Student: What surface does the binder cover on this target, a mannose-6-phosphate isomerase-like cupin protein from Bacteroidota?

The target sequence is MKQENAYWVLGHKVEPHQPSGDYDMVVGETPKGVPGPPPHHHDKYNEVFFVLEGQMDFMVNGKVQRLKAGESIDITPGTVHTFSNSGDKACRWLNLHSPKGFLSFFEAFGVPQNEEGAVERSAKPEVIRAVIEKCSHYDMHLAPQPASST

The starting helical minibinder is MSVEEEFIKILEKIYEIIKSSPEIDEKMVKIIRELIDEVSKSDWFDENKEALKLAILIRVKLFYLIAKGGKIDQNDPNLQEILKKIEEKLS

Backbone model:
Amino acid sequence: MKQENAYWVLGHKVEPHQPSGDYDMVVGETPKGVPGPPPHHHDKYNEVFFVLEGQMDFMVNGKVQRLKAGESIDITPGTVHTFSNSGDKACRWLNLHSPKGFLSFFEAFGVPQNEEGAVERSAKPEVIRAVIEKCSHYDMHLAPQPASST
Amino acid sequence: MSVEEEFIKILEKIYEIIKSSPEIDEKMVKIIRELIDEVSKSDWFDENKEALKLAILIRVKLFYLIAKGGKIDQNDPNLQEILKKIEEKLS
């Protein structure tokens, strides 16, 4: 029922909810060992993660924090962040983006859960490359590579 | 063996895997990921933020580097950054 509205995005399960306020809300699940997105920031979105089950390691502006069930982290515009699940089990989380609009990223790169091979297809190399190439259109701006010269 | 000692030994293994080959392939990245996963779940990392940062960097950056074409040139700047941080931790 509700699982028919879920997507797999880069190996993470994402179930959008449709709140009436000026934010997008998703309930997500990150399987054991699945890395988060590349380090990135948003120019306009405030973002919140609230861990429901398990644990998640966050890097936020170069500082790291391990969140466990019942804990949250607020990520403001311009703040570079990523995360990774290094726990023994899946991490379930609630995620908000405000203002409303970031849901379009999940829809653009998500594979509906009822499609054959959805988990694996969501993280194929070509999908990852497409995200890297196009994510700036969704206000997802990747952190620059380290300089290789003086 | 303490978690810190285990982490150091795992970093030594990761360093050797990377330095032993001019190109890092998907199989090597999978091995590296499995090594770092085994130790990084420990609560020791709650109080050892620099170690946690290195574990996150290894896991996340290698995953995206290998996705570009299944191989990472040893001279790739992002891979070299990881090697430098490992060297600093081992020295």

Tutor: It covers exposed strands, neighbouring proline-rich loops and part of a helix. All structures and effects here are computed, with candidates compared by how a prediction model rates their interfaces, and nothing is measured. The best design so far is the parent, and substitutions always refer to the binder.

Student: What do D43L and F45W do? D43 forms a salt bridge with target K68, while F45 grazes target R66.

Tutor: Predicted affinity falls sharply, and no reliable pose emerges. Leucine cannot pair with lysine's charge and tryptophan adds bulk, so either could be responsible.

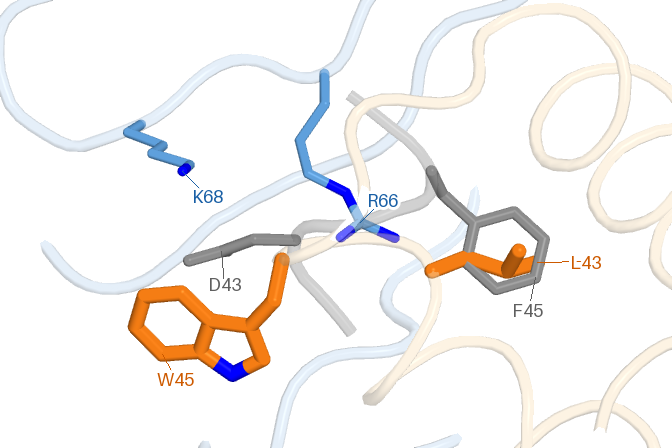
D43L and F45W near target R66 and K68, with old side chains gray, new ones orange and target residues blue. The close-ups each come from a single predicted structure, whose polar contacts are dashed; the description keeps to bonds found in a majority of the models.

Student: And F45M with P77G, where P77 has no steady target contact?

Tutor: Predicted affinity holds level, so the parent stays. M45 still grazes target R66, G77 brushes target P146, A147 and S148, and binder N75 gains a backbone hydrogen bond to target S149. These additions seem to matter little.

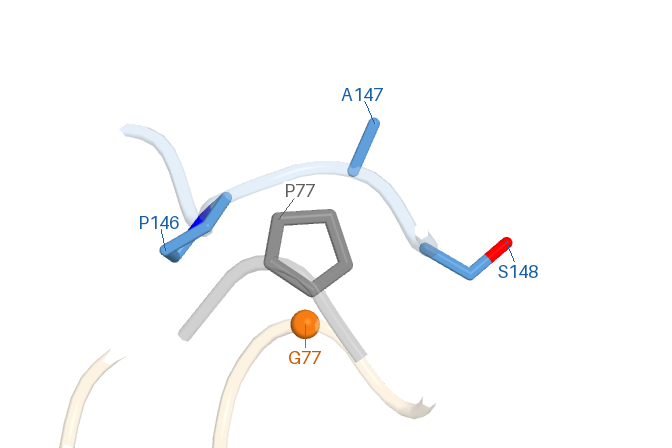
P77G beside target P146, A147 and S148.

Student: What about K49M and G69S? K49 rests on target V64, and G69 has no lasting contact.

Tutor: Little change in affinity is expected. M49 only skims V64, and S69 stays unengaged. The pose shifts, adding packing elsewhere but losing binder D46's salt bridge to target K68, perhaps an even trade.

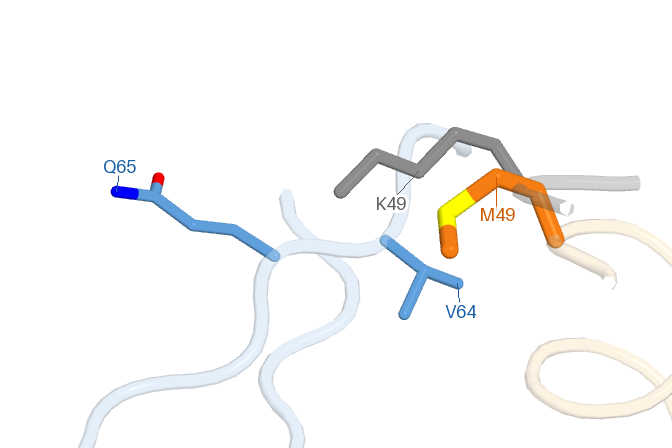
K49M near target V64 and Q65.

Student: Next come K41Q and Y64I. K41 has a backbone hydrogen bond with target R66. Y64 hydrogen-bonds to the backbone of target G36 and lies against G36, P37, P38, I128 and I132.

Tutor: The pair is expected to reduce affinity greatly, leaving the pose uncertain. Isoleucine cannot make that side-chain hydrogen bond, and glutamine removes a charge, but their effects cannot be separated.

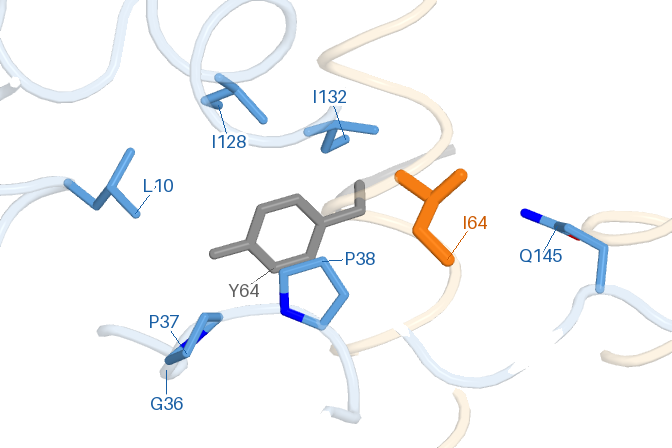
Y64I near target G36, P37, P38, I128 and I132.

Student: How about F45L with E81M? F45 grazes target R66, and E81 grazes target P146.

Tutor: Predicted affinity falls, without a dependable pose. Such light contacts do not explain the loss.

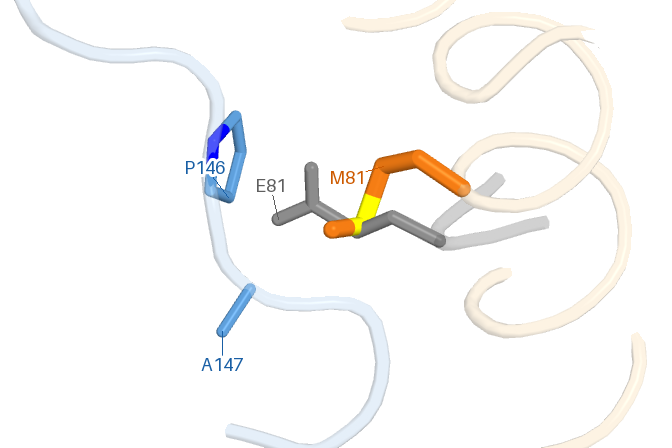
E81M near target P146 and A147.

Student: And L52I with F63L? L52 sits against target D57 and V64, and F63 against target P35 and I128.

Tutor: A large drop in affinity is predicted, and the binder has no clear placement. Isoleucine's early branching may fit poorly, or leucine may be a poor substitute for a flat ring against proline.

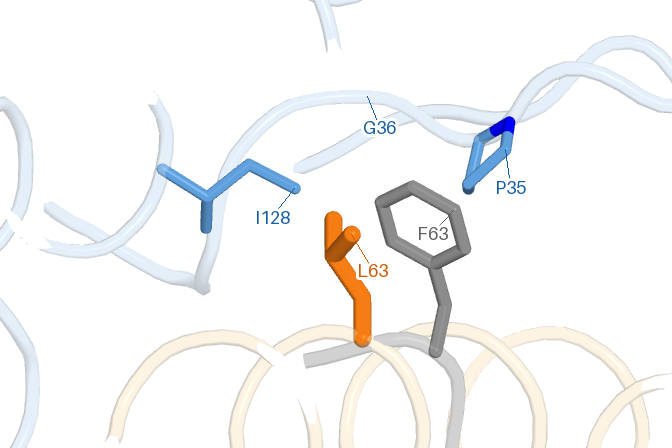
F63L near target P35, G36 and I128.

Student: What of F45V and R59A? Besides F45's light touch on target R66, R59 hydrogen-bonds to target S84 and leans on S86.

Tutor: Predicted affinity falls steeply, again with an unresolved pose. Alanine lacks arginine's reach and hydrogen-bond donors, though F45V may contribute too.

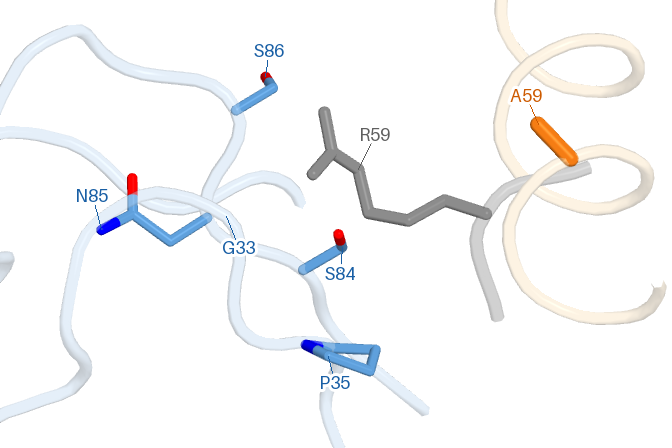
R59A near target S84, N85 and S86.

Student: Now I56M and K68Y. I56, in the fourth helix, meets target D57, M59 and V64, while the binder's loop residue K68 brushes target R129.

Tutor: Together they are expected to enhance affinity greatly, and this becomes the parent. M56 keeps those contacts and adds target F58, T82, F83 and S84, while Y68 only skims target R129 and I132. Long, flexible methionine plausibly spreads across the strands better, though it is not tested alone.

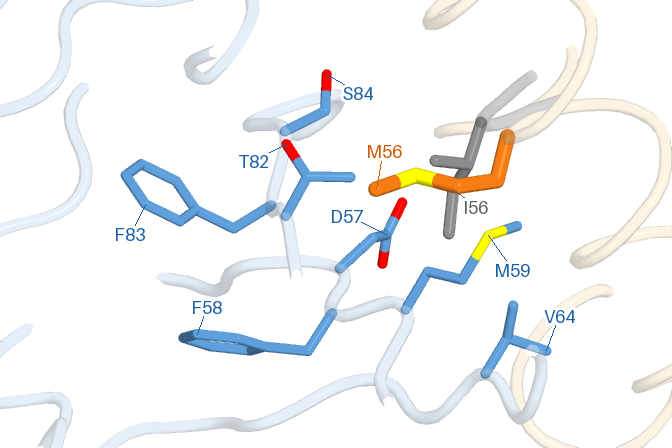
I56M with target D57, F58, M59, V64, T82, F83 and S84.

Student: What follows from S40K and D46E? S40 has a backbone hydrogen bond with target R66, and D46 forms salt bridges with target R66 and K68.

Tutor: Predicted affinity drops heavily. K40 keeps the hydrogen bond and reaches target S86 and G87. E46 still pairs with K68 but merely lies against R66. Aspartate's shorter length may suit bridging both charges, and the added lysine may be unwelcome near them.

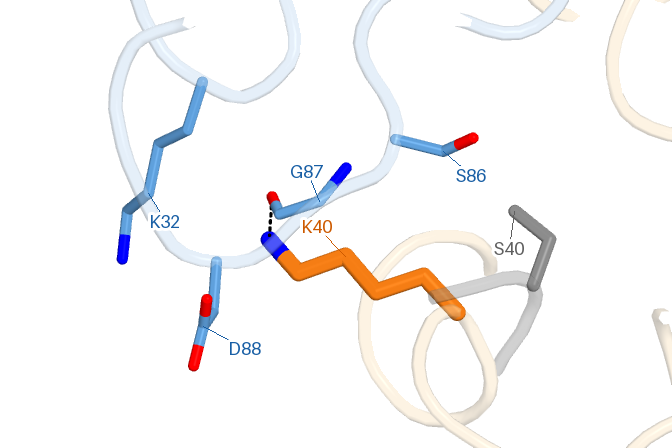
S40K near target S86, G87 and D88.

Student: And M56I with K61E? M56 spans the target strands, and K61 hydrogen-bonds to target Q145.

Tutor: These are expected to reduce affinity. I56 retreats to target D57, M59 and V64, E61 has no steady partner, and binder K41 loses a salt bridge to target D88. That fits methionine's reach being useful, although K61E clouds the comparison.

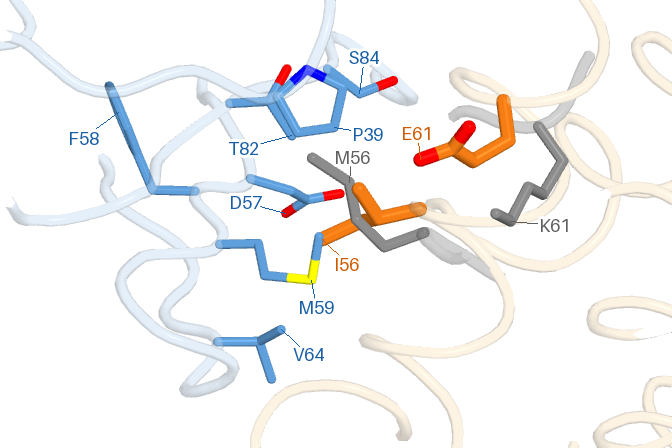
M56I and K61E, with target residues including D57, M59, V64 and T82.

Student: How do R33L and F63L fare? R33 hydrogen-bonds to the backbone of target G33, and F63 now covers target P35, P38 and I128.

Tutor: Predicted affinity falls. L33 loses contact, L63 retains only P38, and binder K41's bridge to target D88 disappears. Both candidates carrying F63L decline, suggesting that a ring suits this site, but each has a second substitution.

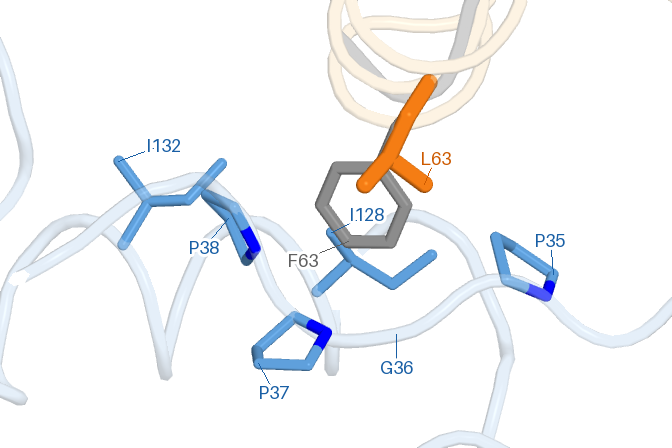
F63L near target P35, P38 and I128.

Student: What about F63Y and Y68G? F63 has those same contacts, and Y68 skims target R129 and I132.

Tutor: Predicted affinity rises, and both carry forward. Y63 rests on target P35 alone, G68 takes over from binder A67 the backbone hydrogen bond to R129, and binder Y64 regains its bond to target G36. Glycine may let the loop settle while tyrosine preserves the ring. Either way, a large side chain at 68 appears dispensable.

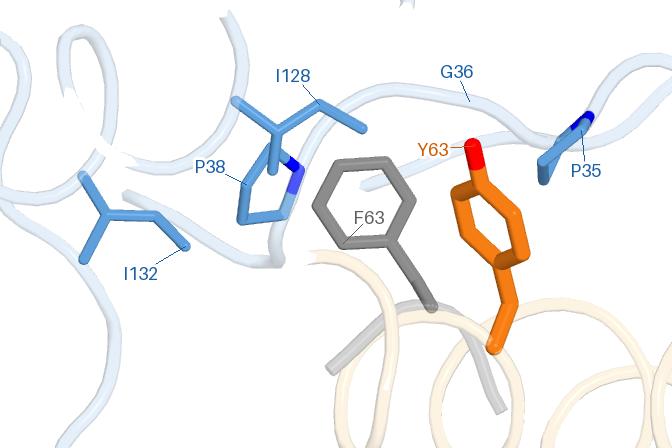
F63Y near target P35, P38 and I128.

Student: Then R33V and Y64N? R33 bonds to target G33's backbone and touches P35. Y64 bonds to target G36's backbone and lies against G36, P37, P38 and I128.

Tutor: The pair is expected to enhance affinity, giving a new parent. V33 has no steady contact, and N64 only brushes target P38, P39 and P146. Elsewhere some contacts vanish, but binder D37 gains target S86, and binder M56 and V60 gain target T82. Smaller side chains may let the helices reseat.

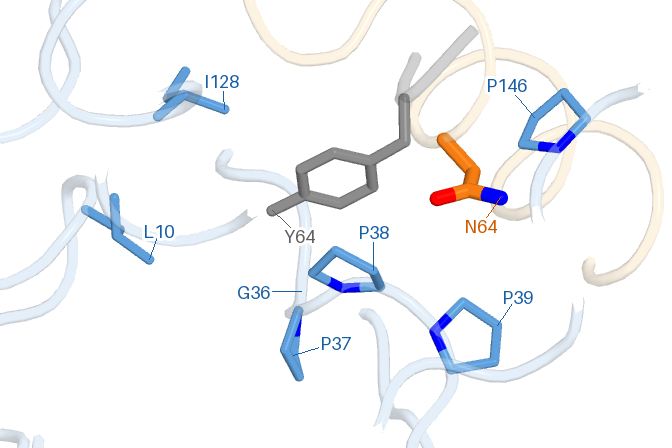
Y64N near target G36, P37, P38, P39 and P146.

Student: And K61S with N64Y? K61 now has no steady contact, and N64 brushes those three target prolines.

Tutor: There is a large fall in predicted affinity. S61 stays unengaged, and Y64 recovers its bond to target G36 and packing on P37, P38 and I128. However, binder D37 loses target S86, and binder K41 loses target D88. Tyrosine may impose a less favourable seating, though K61S could also matter.

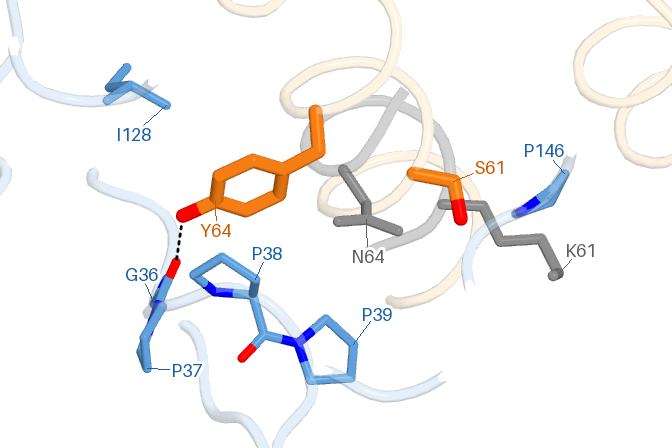
N64Y and K61S, with target G36, P37, P38 and I128.

Student: What about L52M with N64Y? L52 sits on target V64 and R66, and N64 again has only its light proline contacts.

Tutor: Predicted affinity falls, so the parent stays. M52 adds target D57 and Q65, and Y64 again bonds to target G36, but binder D37 loses target S86, and binder V60 loses target P39 and T82. Both returns to tyrosine decline, suggesting that its contacts come at a cost elsewhere.

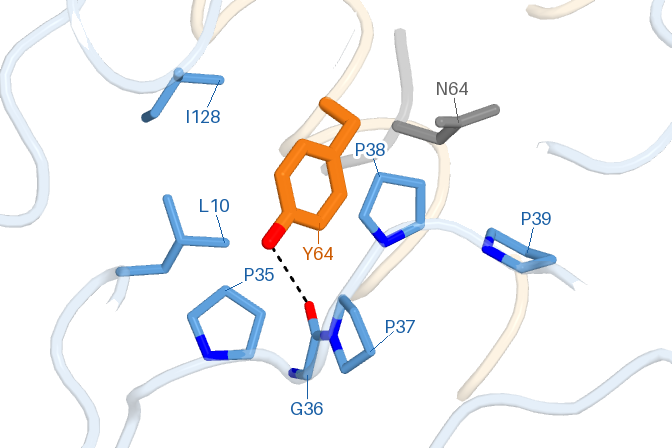
N64Y near target G36, P37, P38 and I128.

Student: Which design comes out best overall?

Tutor: The one carrying R33V, I56M, F63Y, Y64N and K68G, with a confident modelled interface and far higher predicted affinity than the start: MSVEEEFIKILEKIYEIIKSSPEIDEKMVKIIVELIDEVSKSDWFDENKEALKLAMLIRVKLYNLIAGGGKIDQNDPNLQEILKKIEEKLS

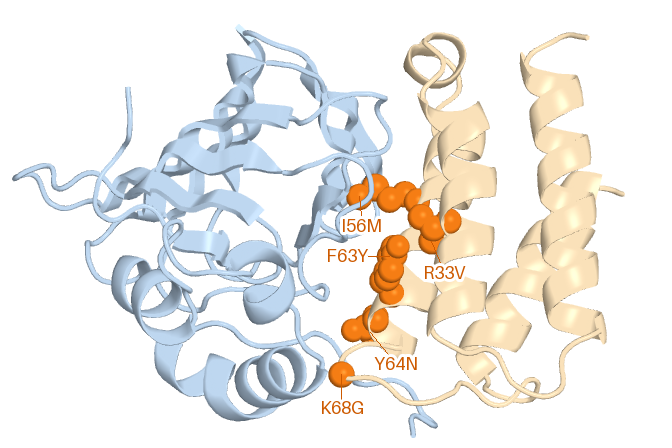
The final complex, with target pale blue, binder pale orange and side chains that differ from the start as orange spheres.

Student: So what does this target want from a binder?

Tutor: The predictions favor flexible methionine at binder position 56, spread over the target strands and flanked by hydrophobic L52 and V60. They favor aspartates at 43 and 46 facing target K68 and R66, backbone hydrogen bonds from positions 40 to 42 to target R66, and lysine at 41 for target D88. Arginine at 59 serves target S84, an aromatic ring at 63 meets target P35, and glycine at 68 offers backbone to target R129.

They argue against disturbing the charge pairs, using leucine at 63, or restoring tyrosine at 64 in place of the smaller asparagine. Since substitutions come in pairs, each preference is an inference, and extra contacts alone do not guarantee higher predicted affinity.